Interviewer: Put the two chains on the page first. What are we looking at?

Designer: The target is an AraC family transcriptional regulator from Burkholderiales, possibly one domain of it.
Target sequence: MRRPQQGATMSTTSLPTFLEFEAESLAAGFDEVLERPWAPGTVLDTHRHPFAASALVVQGTMWLRCGDVVRELRPGDRFALAPDEPHDERYGDEGATYWVARKNPR
The binder is a nanobody, a single antibody domain, numbered straight along the chain shown.
Starting binder sequence: QVQLVESGGGLVQSGDSLRLSCTASGRIDDIVAMGWYRQAPGKRRELVADIINGDLPNYADSVKGRFTISRDNTKDTVYLQMNSLKPEDTAVYYCNAFDLVTDRDYWGKGTQVTVSS

Co-folded model of the target and the binder:
Amino acid sequence: MRRPQQGATMSTTSLPTFLEFEAESLAAGFDEVLERPWAPGTVLDTHRHPFAASALVVQGTMWLRCGDVVRELRPGDRFALAPDEPHDERYGDEGATYWVARKNPR
Amino acid sequence: QVQLVESGGGLVQSGDSLRLSCTASGRIDDIVAMGWYRQAPGKRRELVADIINGDLPNYADSVKGRFTISRDNTKDTVYLQMNSLKPEDTAVYYCNAFDLVTDRDYWGKGTQVTVSS
Repeated sequence: MRRPQQGATMSTTSLPTFLEFEAESLAAGFDEVLERPWAPGTVLDTHRHPFAASALVVQGTMWLRCGDVVRELRPGDRFALAPDEPHDERYGDEGATYWVARKNPR
Repeated sequence: QVQLVESGGGLVQSGDSLRLSCTASGRIDDIVAMGWYRQAPGKRRELVADIINGDLPNYADSVKGRFTISRDNTKDTVYLQMNSLKPEDTAVYYCNAFDLVTDRDYWGKGTQVTVSS
């Protein structure tokens, strides 16, 4: 569980717009950018993708497990997945939405 | 390679009910969600309802309490029961299936629903 701590050096970076996220992602070499909403209480068992992913959570709360590490992710948090990296996901009571950039294999 | 076939569309009067069905075939082992989107003329395609893992339904606010999504556990078929239909529900309704592994959506060809006053 993370919230910005009071008294710390303020991270005041607001969320980018979708267009800003898309432009940055395409410039960085990703080839597909989209919004992915997930319903409240969704549980996705361990799976993997053939593509690399770089994502920004923009709404709600999710939990991402990679190996033994579980991360709680909230708006403003980012995550990345390598091709074929095993992971699972759980979504909070209000669901979550992230923007994701993908680099598909050739 | 997932094929989706919708049925059940038609012309009805305001206040009527209609039931849509959609059957999936092909390589369906990784399909984690099925659902319905709709598109009215001049509007973006919007989610109506989906069901994840066959038992977790989700609805657009505009249809809550009137529409019910369900899945036949013995078939690869999803249903949308549409009650208390309004003229604003008029749209082409598209079946959607989501493949978790490839992170790809599949779409049916759509079925027209027209609600007259």

Interviewer: Where does the binder sit, and how do we know?

Designer: All of this is modelled: the structures and the binding outcomes are computer estimates, and nothing has been measured. The site combines strands and loops of the target. It offers positive charge at Arg36 and Arg102, a broad aromatic surface at Trp38, greasy Leu44, and a loop containing His47 and His49. In the starting design, the binder's CDR3 loop brings Asp103 and Asp105 to the arginines, while Phe98 and Leu100 cover nonpolar surface. From CDR2, Ile52, Leu56 and Asn58 touch the stretch from Trp38 to Thr42, and Asn53 hydrogen-bonds to the backbone of Val43.

Interviewer: The first round has two mutations, L56I in CDR2 and L100S in CDR3. What happens?

Designer: With L56I and L100S, the nanobody is predicted to bind worse, so the starting design stays the best so far. Leu56 rests against the target's Gly41 and Thr42, and Leu100 against Leu44 and His47. Serine is small and polar, a likely poor match for Leu44, but the pair isn't separated. The variant's own contacts can't be read reliably.

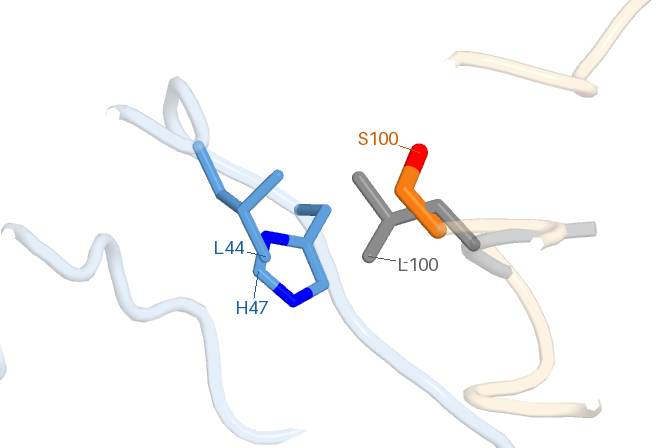
Close-up of L100S near the target's Leu44 and His47, with the old side chain gray, the new one orange and the target blue. The close-ups each come from a single predicted structure, whose polar contacts are dashed; only those that persist from model to model count as bonds in the text.

Interviewer: Next, A33R in CDR1, P57T in CDR2 and V101I in CDR3, all together?

Designer: That trio is predicted to bind better, and all three mutations carry forward. Ala33 had no steady contact; Arg33 lies against Trp38 and its side chain hydrogen-bonds to the backbone of Pro37. Ile101 lightly touches the loop from His47 to Phe51, while residue 57 has no steady contact before or after. The longer, polar Arg33 is a plausible contributor, though the three aren't tested apart.

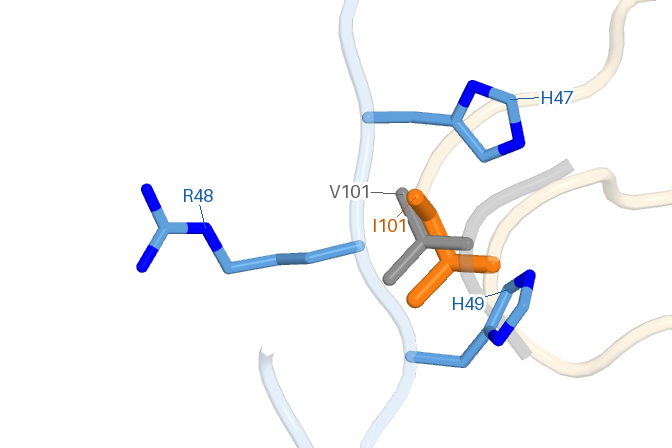
Close-up of V101I beside the target's His47, Arg48 and His49.

Interviewer: Then L100I and D103N, both in CDR3. How do they fare?

Designer: They are predicted to bind far worse, and the best design so far is unchanged. Asp103 forms salt bridges with Arg36 and Arg102, and asparagine has no charge to offer them. That is a likely reason, but Leu100 changes too, and the variant's pose is uncertain.

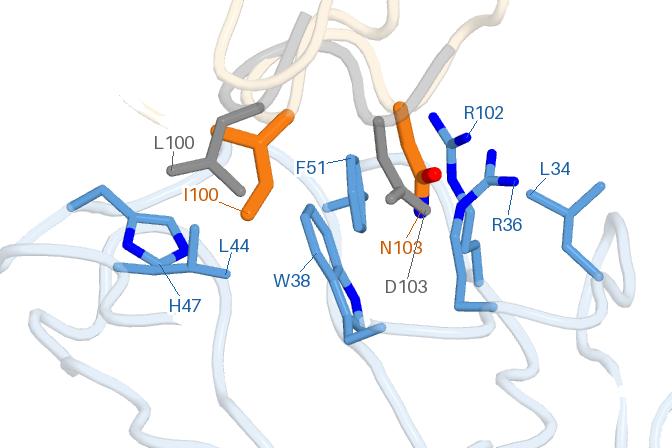
Close-up of D103N and L100I, laid onto the earlier design's pose, near the target's Arg36, Leu44, His47 and Arg102.

Interviewer: What about I28T in CDR1 with F98I in CDR3?

Designer: Predicted to bind better, so both are kept. Residue 28 has no steady contact either way. Phe98 covered Arg36 and Trp38, while Ile98 keeps only Arg36, and Asn58 touches Ala39 again. Those contacts don't clearly explain the gain.

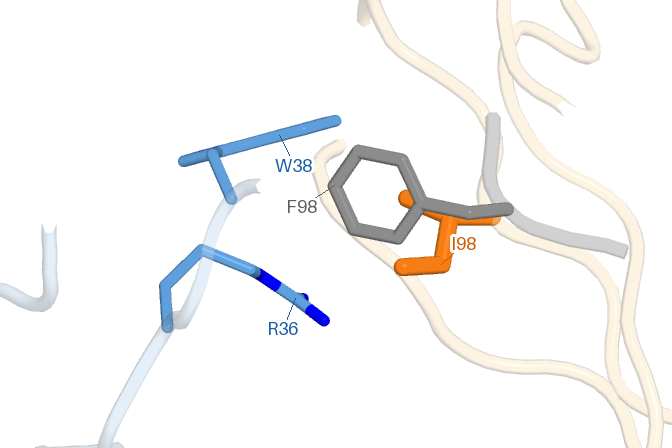
Close-up of F98I near the target's Arg36 and Trp38.

Interviewer: Now three at once: L56Q, D103Q and D105W?

Designer: The prediction is far worse binding, and none is adopted. Both aspartates pair with Arg36, and Asp103 also reaches Arg102. Glutamine and tryptophan are uncharged, so losing both acids probably hurts. L56Q contributes an unknown share, and no dependable new contacts emerge.

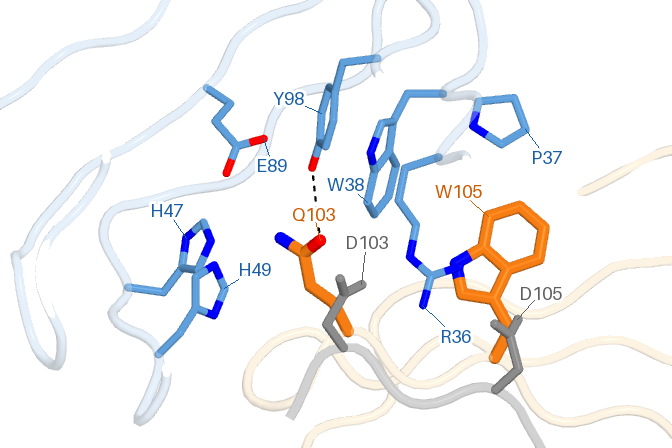
Close-up of D103Q and D105W near the target's Arg36, Trp38 and His47.

Interviewer: V32F in CDR1 and D103R in CDR3?

Designer: This pair, too, is predicted to bind far worse; the best design so far stands. D103R replaces an acid with a positive side chain facing Arg36 and Arg102, so repulsion is a reasonable inference. Val32 sits on Trp38, and the effect of the larger phenylalanine there isn't isolated.

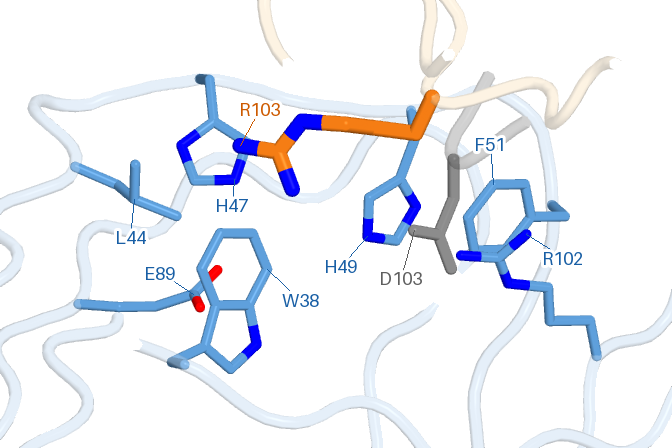
Close-up of D103R near the target's Trp38, Phe51 and Arg102.

Interviewer: The following round combines I52V in CDR2 with I98L and L100I in CDR3. Better or worse?

Designer: Better, according to the prediction, and all three carry forward. Leu98 touches both Arg36 and Trp38, where Ile98 had only Arg36. Ile100 swaps Leu44 for Trp38 while keeping His47 and its backbone hydrogen bond to His49. Val52 makes only slight contact with Thr42. Recovering nonpolar cover on Trp38 may help. L100I also appeared beside D103N earlier, so its presence here shifts suspicion for that loss towards D103N.

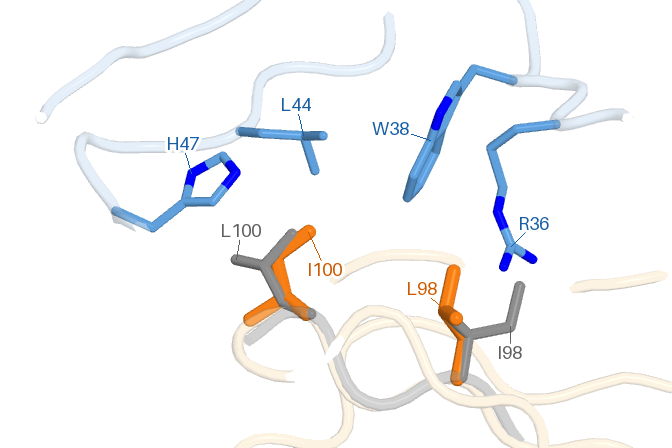
Close-up of L100I and I98L near the target's Arg36, Trp38, Leu44 and His47.

Interviewer: L56M, L98Q and I101L come next. What do they do?

Designer: Together they are predicted to bind far worse, and all are dropped. Leu98 lies on Arg36 and Trp38, and polar glutamine is probably a weaker partner for the tryptophan. Leu56 touches Thr42, and Ile101's backbone hydrogen-bonds to His49. The new arrangement is too uncertain to divide the blame.

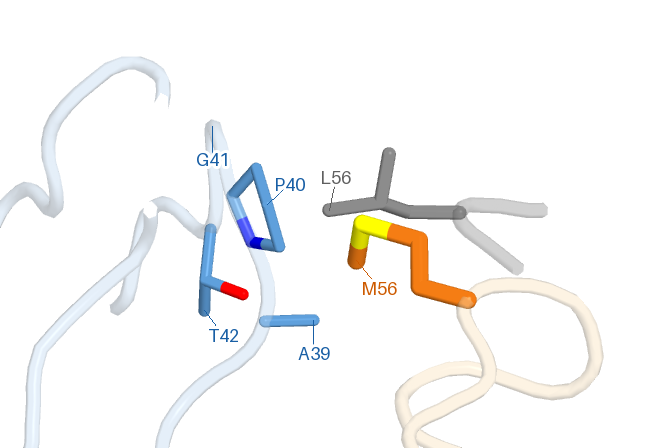
Close-up of L56M near the target's Pro40, Gly41 and Thr42.

Interviewer: And N53W, I100Q and D105Y?

Designer: The forecast is far worse binding, leaving the best design so far in place. Asn53's side chain hydrogen-bonds to the backbone of Val43, Ile100 covers Trp38 and His47, and Asp105 pairs with Arg36. Tyrosine lacks aspartate's negative charge, one likely cost among three entangled changes.

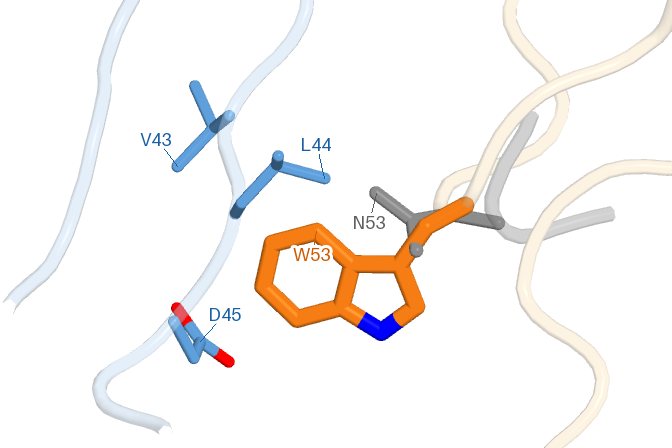
Close-up of N53W, laid onto the earlier design's pose, near the target's Val43, Leu44 and Asp45.

Interviewer: How about R33Y, L98D and I100S?

Designer: Again predicted to bind far worse, with nothing carried forward. L98D and I100S replace two greasy side chains that meet Trp38 with polar ones, a plausible reason. R33Y removes an arginine that bonds to Pro37's backbone, although it also sits near the like-charged Arg36. Its separate effect is unknown.

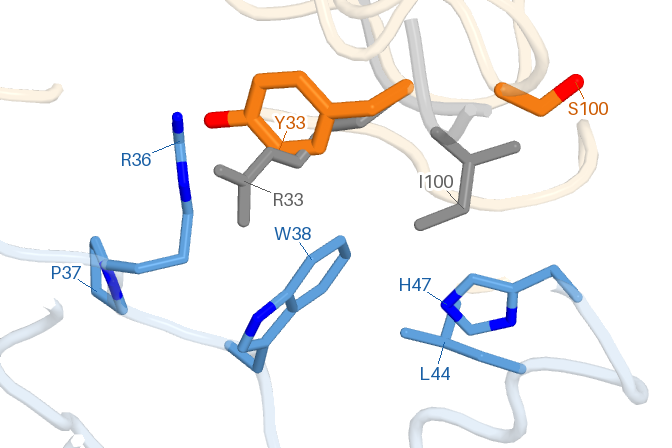
Close-up of I100S and R33Y, laid onto the earlier design's pose, near the target's Pro37, Trp38 and His47.

Interviewer: D50Q in CDR2, with I101E and D105G in CDR3?

Designer: They are predicted to bind worse, so the best design so far remains. Gln50 actually gains contacts: hydrogen bonds to the backbone of Pro37 and Ala39, and a surface against Trp38. Elsewhere, Asp105's salt bridge with Arg36 disappears, as do the hydrogen bonds to Val43 and His49. Losing the charge pair may outweigh the gains, but the cause isn't isolated.

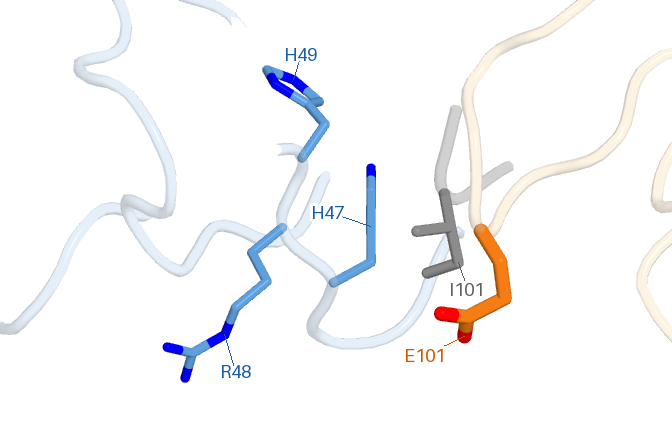
Close-up of I101E near the target's His47, Arg48 and His49.

Interviewer: What of R33W, N58L and L98Q?

Designer: Far worse binding is predicted, and all three are left out. Arg33 and Leu98 both meet Trp38, while Asn58 touches Ala39. Glutamine at 98 again puts a polar group against an aromatic surface, a possible cost, but the other two changes could matter as much.

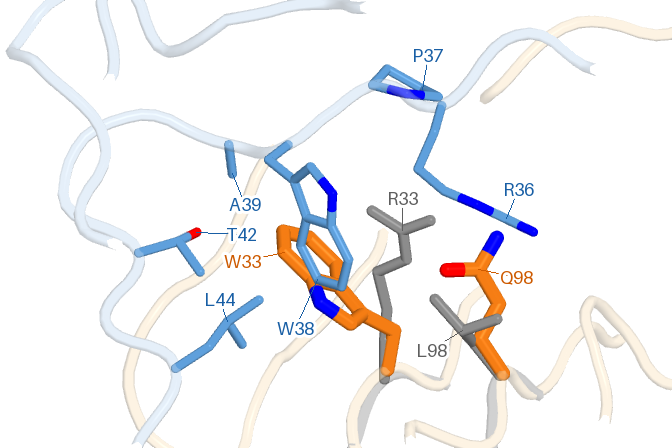
Close-up of R33W and L98Q, laid onto the earlier design's pose, near the target's Arg36, Pro37 and Trp38.

Interviewer: L98F, T102I and R104W, all in CDR3?

Designer: This trio is predicted to bind far worse, and the best design so far holds. Phe98 served in the starting design, touching the same Arg36 and Trp38 as Leu98, so it isn't inherently unworkable. Thr102 and Arg104 make only slight contacts around Arg102. The contacts don't show which change does the damage.

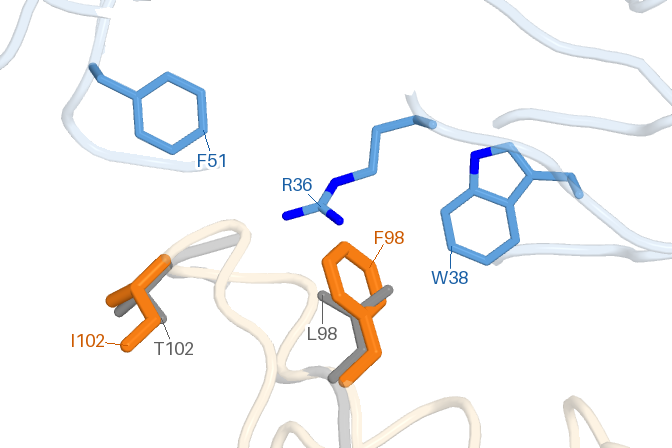
Close-up of L98F and T102I near the target's Arg36, Trp38 and Phe51.

Interviewer: I100Q with R104D?

Designer: Predicted to bind far worse, despite some attractive new contacts; neither is kept. Asp104 forms a salt bridge with Arg102, and Gln100 hydrogen-bonds to His47 while keeping its backbone bond to His49. Only the contact with Trp38 is lost at position 100. That hardly accounts for so large a drop, so the result stays unexplained.

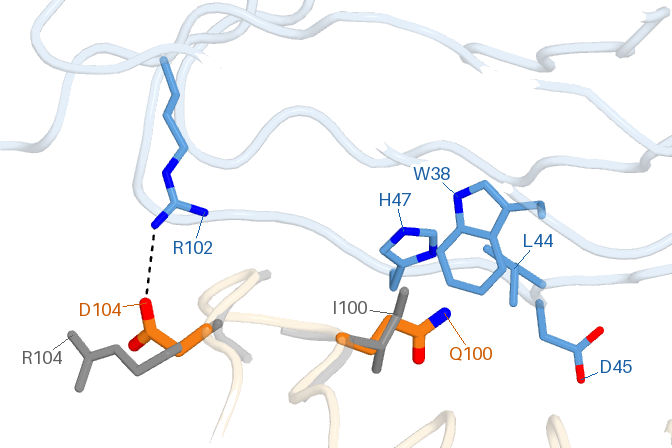
Close-up of I100Q and R104D near the target's Trp38, His47 and Arg102.

Interviewer: N58D and D103Y?

Designer: The pair is predicted to bind far worse and goes no further. Tyrosine at 103 cannot replace the negative charge facing Arg36 and Arg102, which probably matters. N58D also changes the residue touching Ala39, so the loss can't be assigned to D103Y alone.

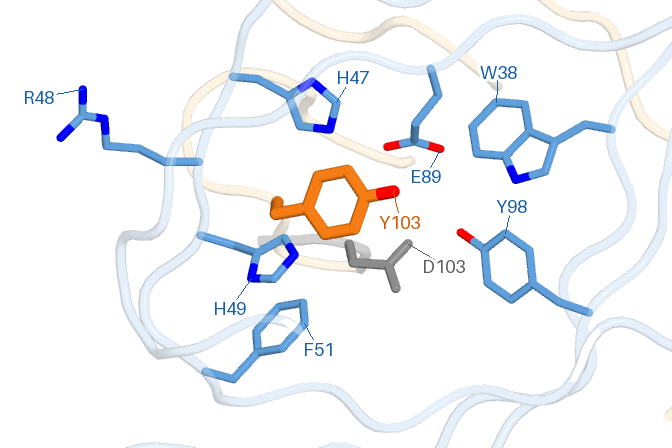
Close-up of D103Y near the target's His47, His49 and Phe51.

Interviewer: D29S in CDR1 and I100L in CDR3?

Designer: They are predicted to bind better, and both carry forward. Leu100 returns to Leu44 and gives up Trp38, keeping His47 and the backbone bond to His49. Greasy contact with Leu44 may help, but residue 29 has no steady contact in either form, and its share is unknown.

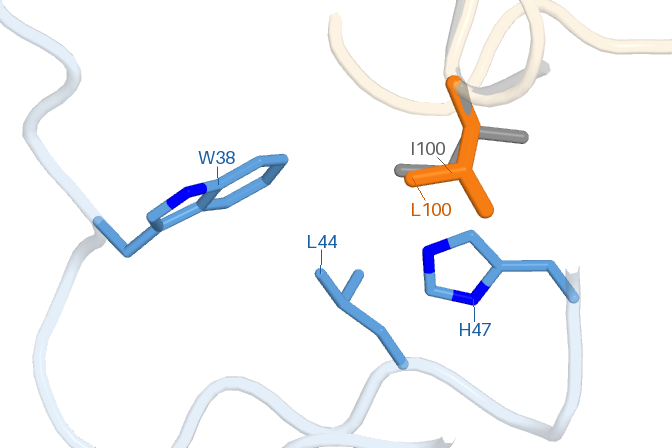
Close-up of I100L near the target's Trp38, Leu44 and His47.

Interviewer: And V32L, L56V and D105W?

Designer: Far worse binding is predicted, and none is adopted. Asp105 again gives up its charge opposite Arg36, a likely contributor. Val32 and Leu56, which touch Trp38 and the Gly41–Thr42 stretch, change as well, so the blame remains shared.

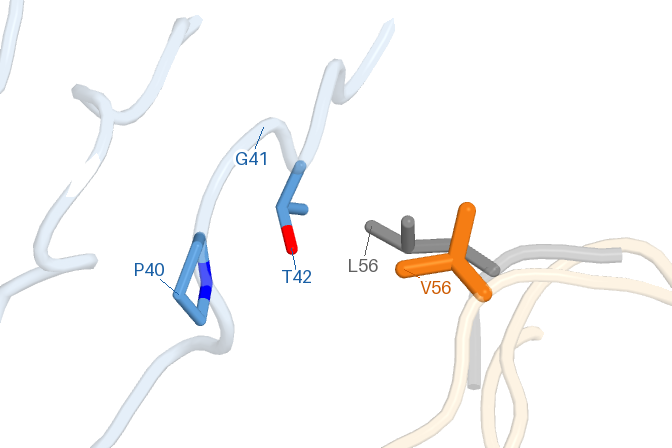
Close-up of L56V, laid onto the earlier design's pose, near the target's Pro40, Gly41 and Thr42.

Interviewer: Where does that leave the design overall?

Designer: That is the last round, and the design carrying D29S and I100L is the overall best, predicted to bind far better than the start. It differs from the start by I28T, D29S, A33R, I52V, P57T, F98L and V101I; position 100 is leucine again.
Final binder sequence: QVQLVESGGGLVQSGDSLRLSCTASGRTSDIVRMGWYRQAPGKRRELVADIVNGDLTNYADSVKGRFTISRDNTKDTVYLQMNSLKPEDTAVYYCNALDLITDRDYWGKGTQVTVSS

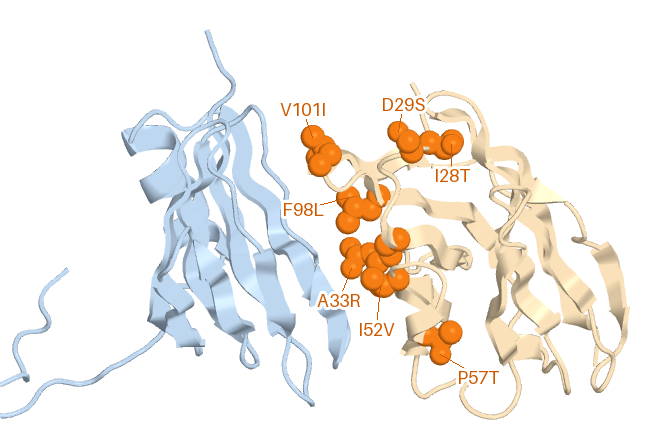
The whole final complex, with the target pale blue, the binder pale orange and the side chains that differ from the start shown as orange spheres.

Interviewer: So what does this target want from a binder?

Designer: The predictions favor negative charge opposite Arg36 and Arg102. Keep aspartate at 103 and 105: every replacement tried at either position sits in a losing round, though always with other changes. At 98 and 100, favor greasy side chains for Trp38, Leu44 and His47. Leucine and isoleucine both appear in improved designs at each position, whereas the polar replacements appear only in losing ones.

Arginine at 33 suits the edge by Pro37 and Trp38, despite nearby Arg36. Isoleucine at 101 is the favored choice, with its backbone bonded to His49. In CDR2, keep Asn53 for Val43's backbone, Asn58 beside Ala39, and Leu56 against Gly41 and Thr42. Even greasy substitutes at 56 come only in losing rounds, so greasiness alone may not suffice. Val32 on Trp38 is also best left alone. Evidence for these last positions is weaker, because none was changed by itself. Finally, be wary of judging by new contacts alone: Asp104 gained a salt bridge in a design predicted to bind far worse.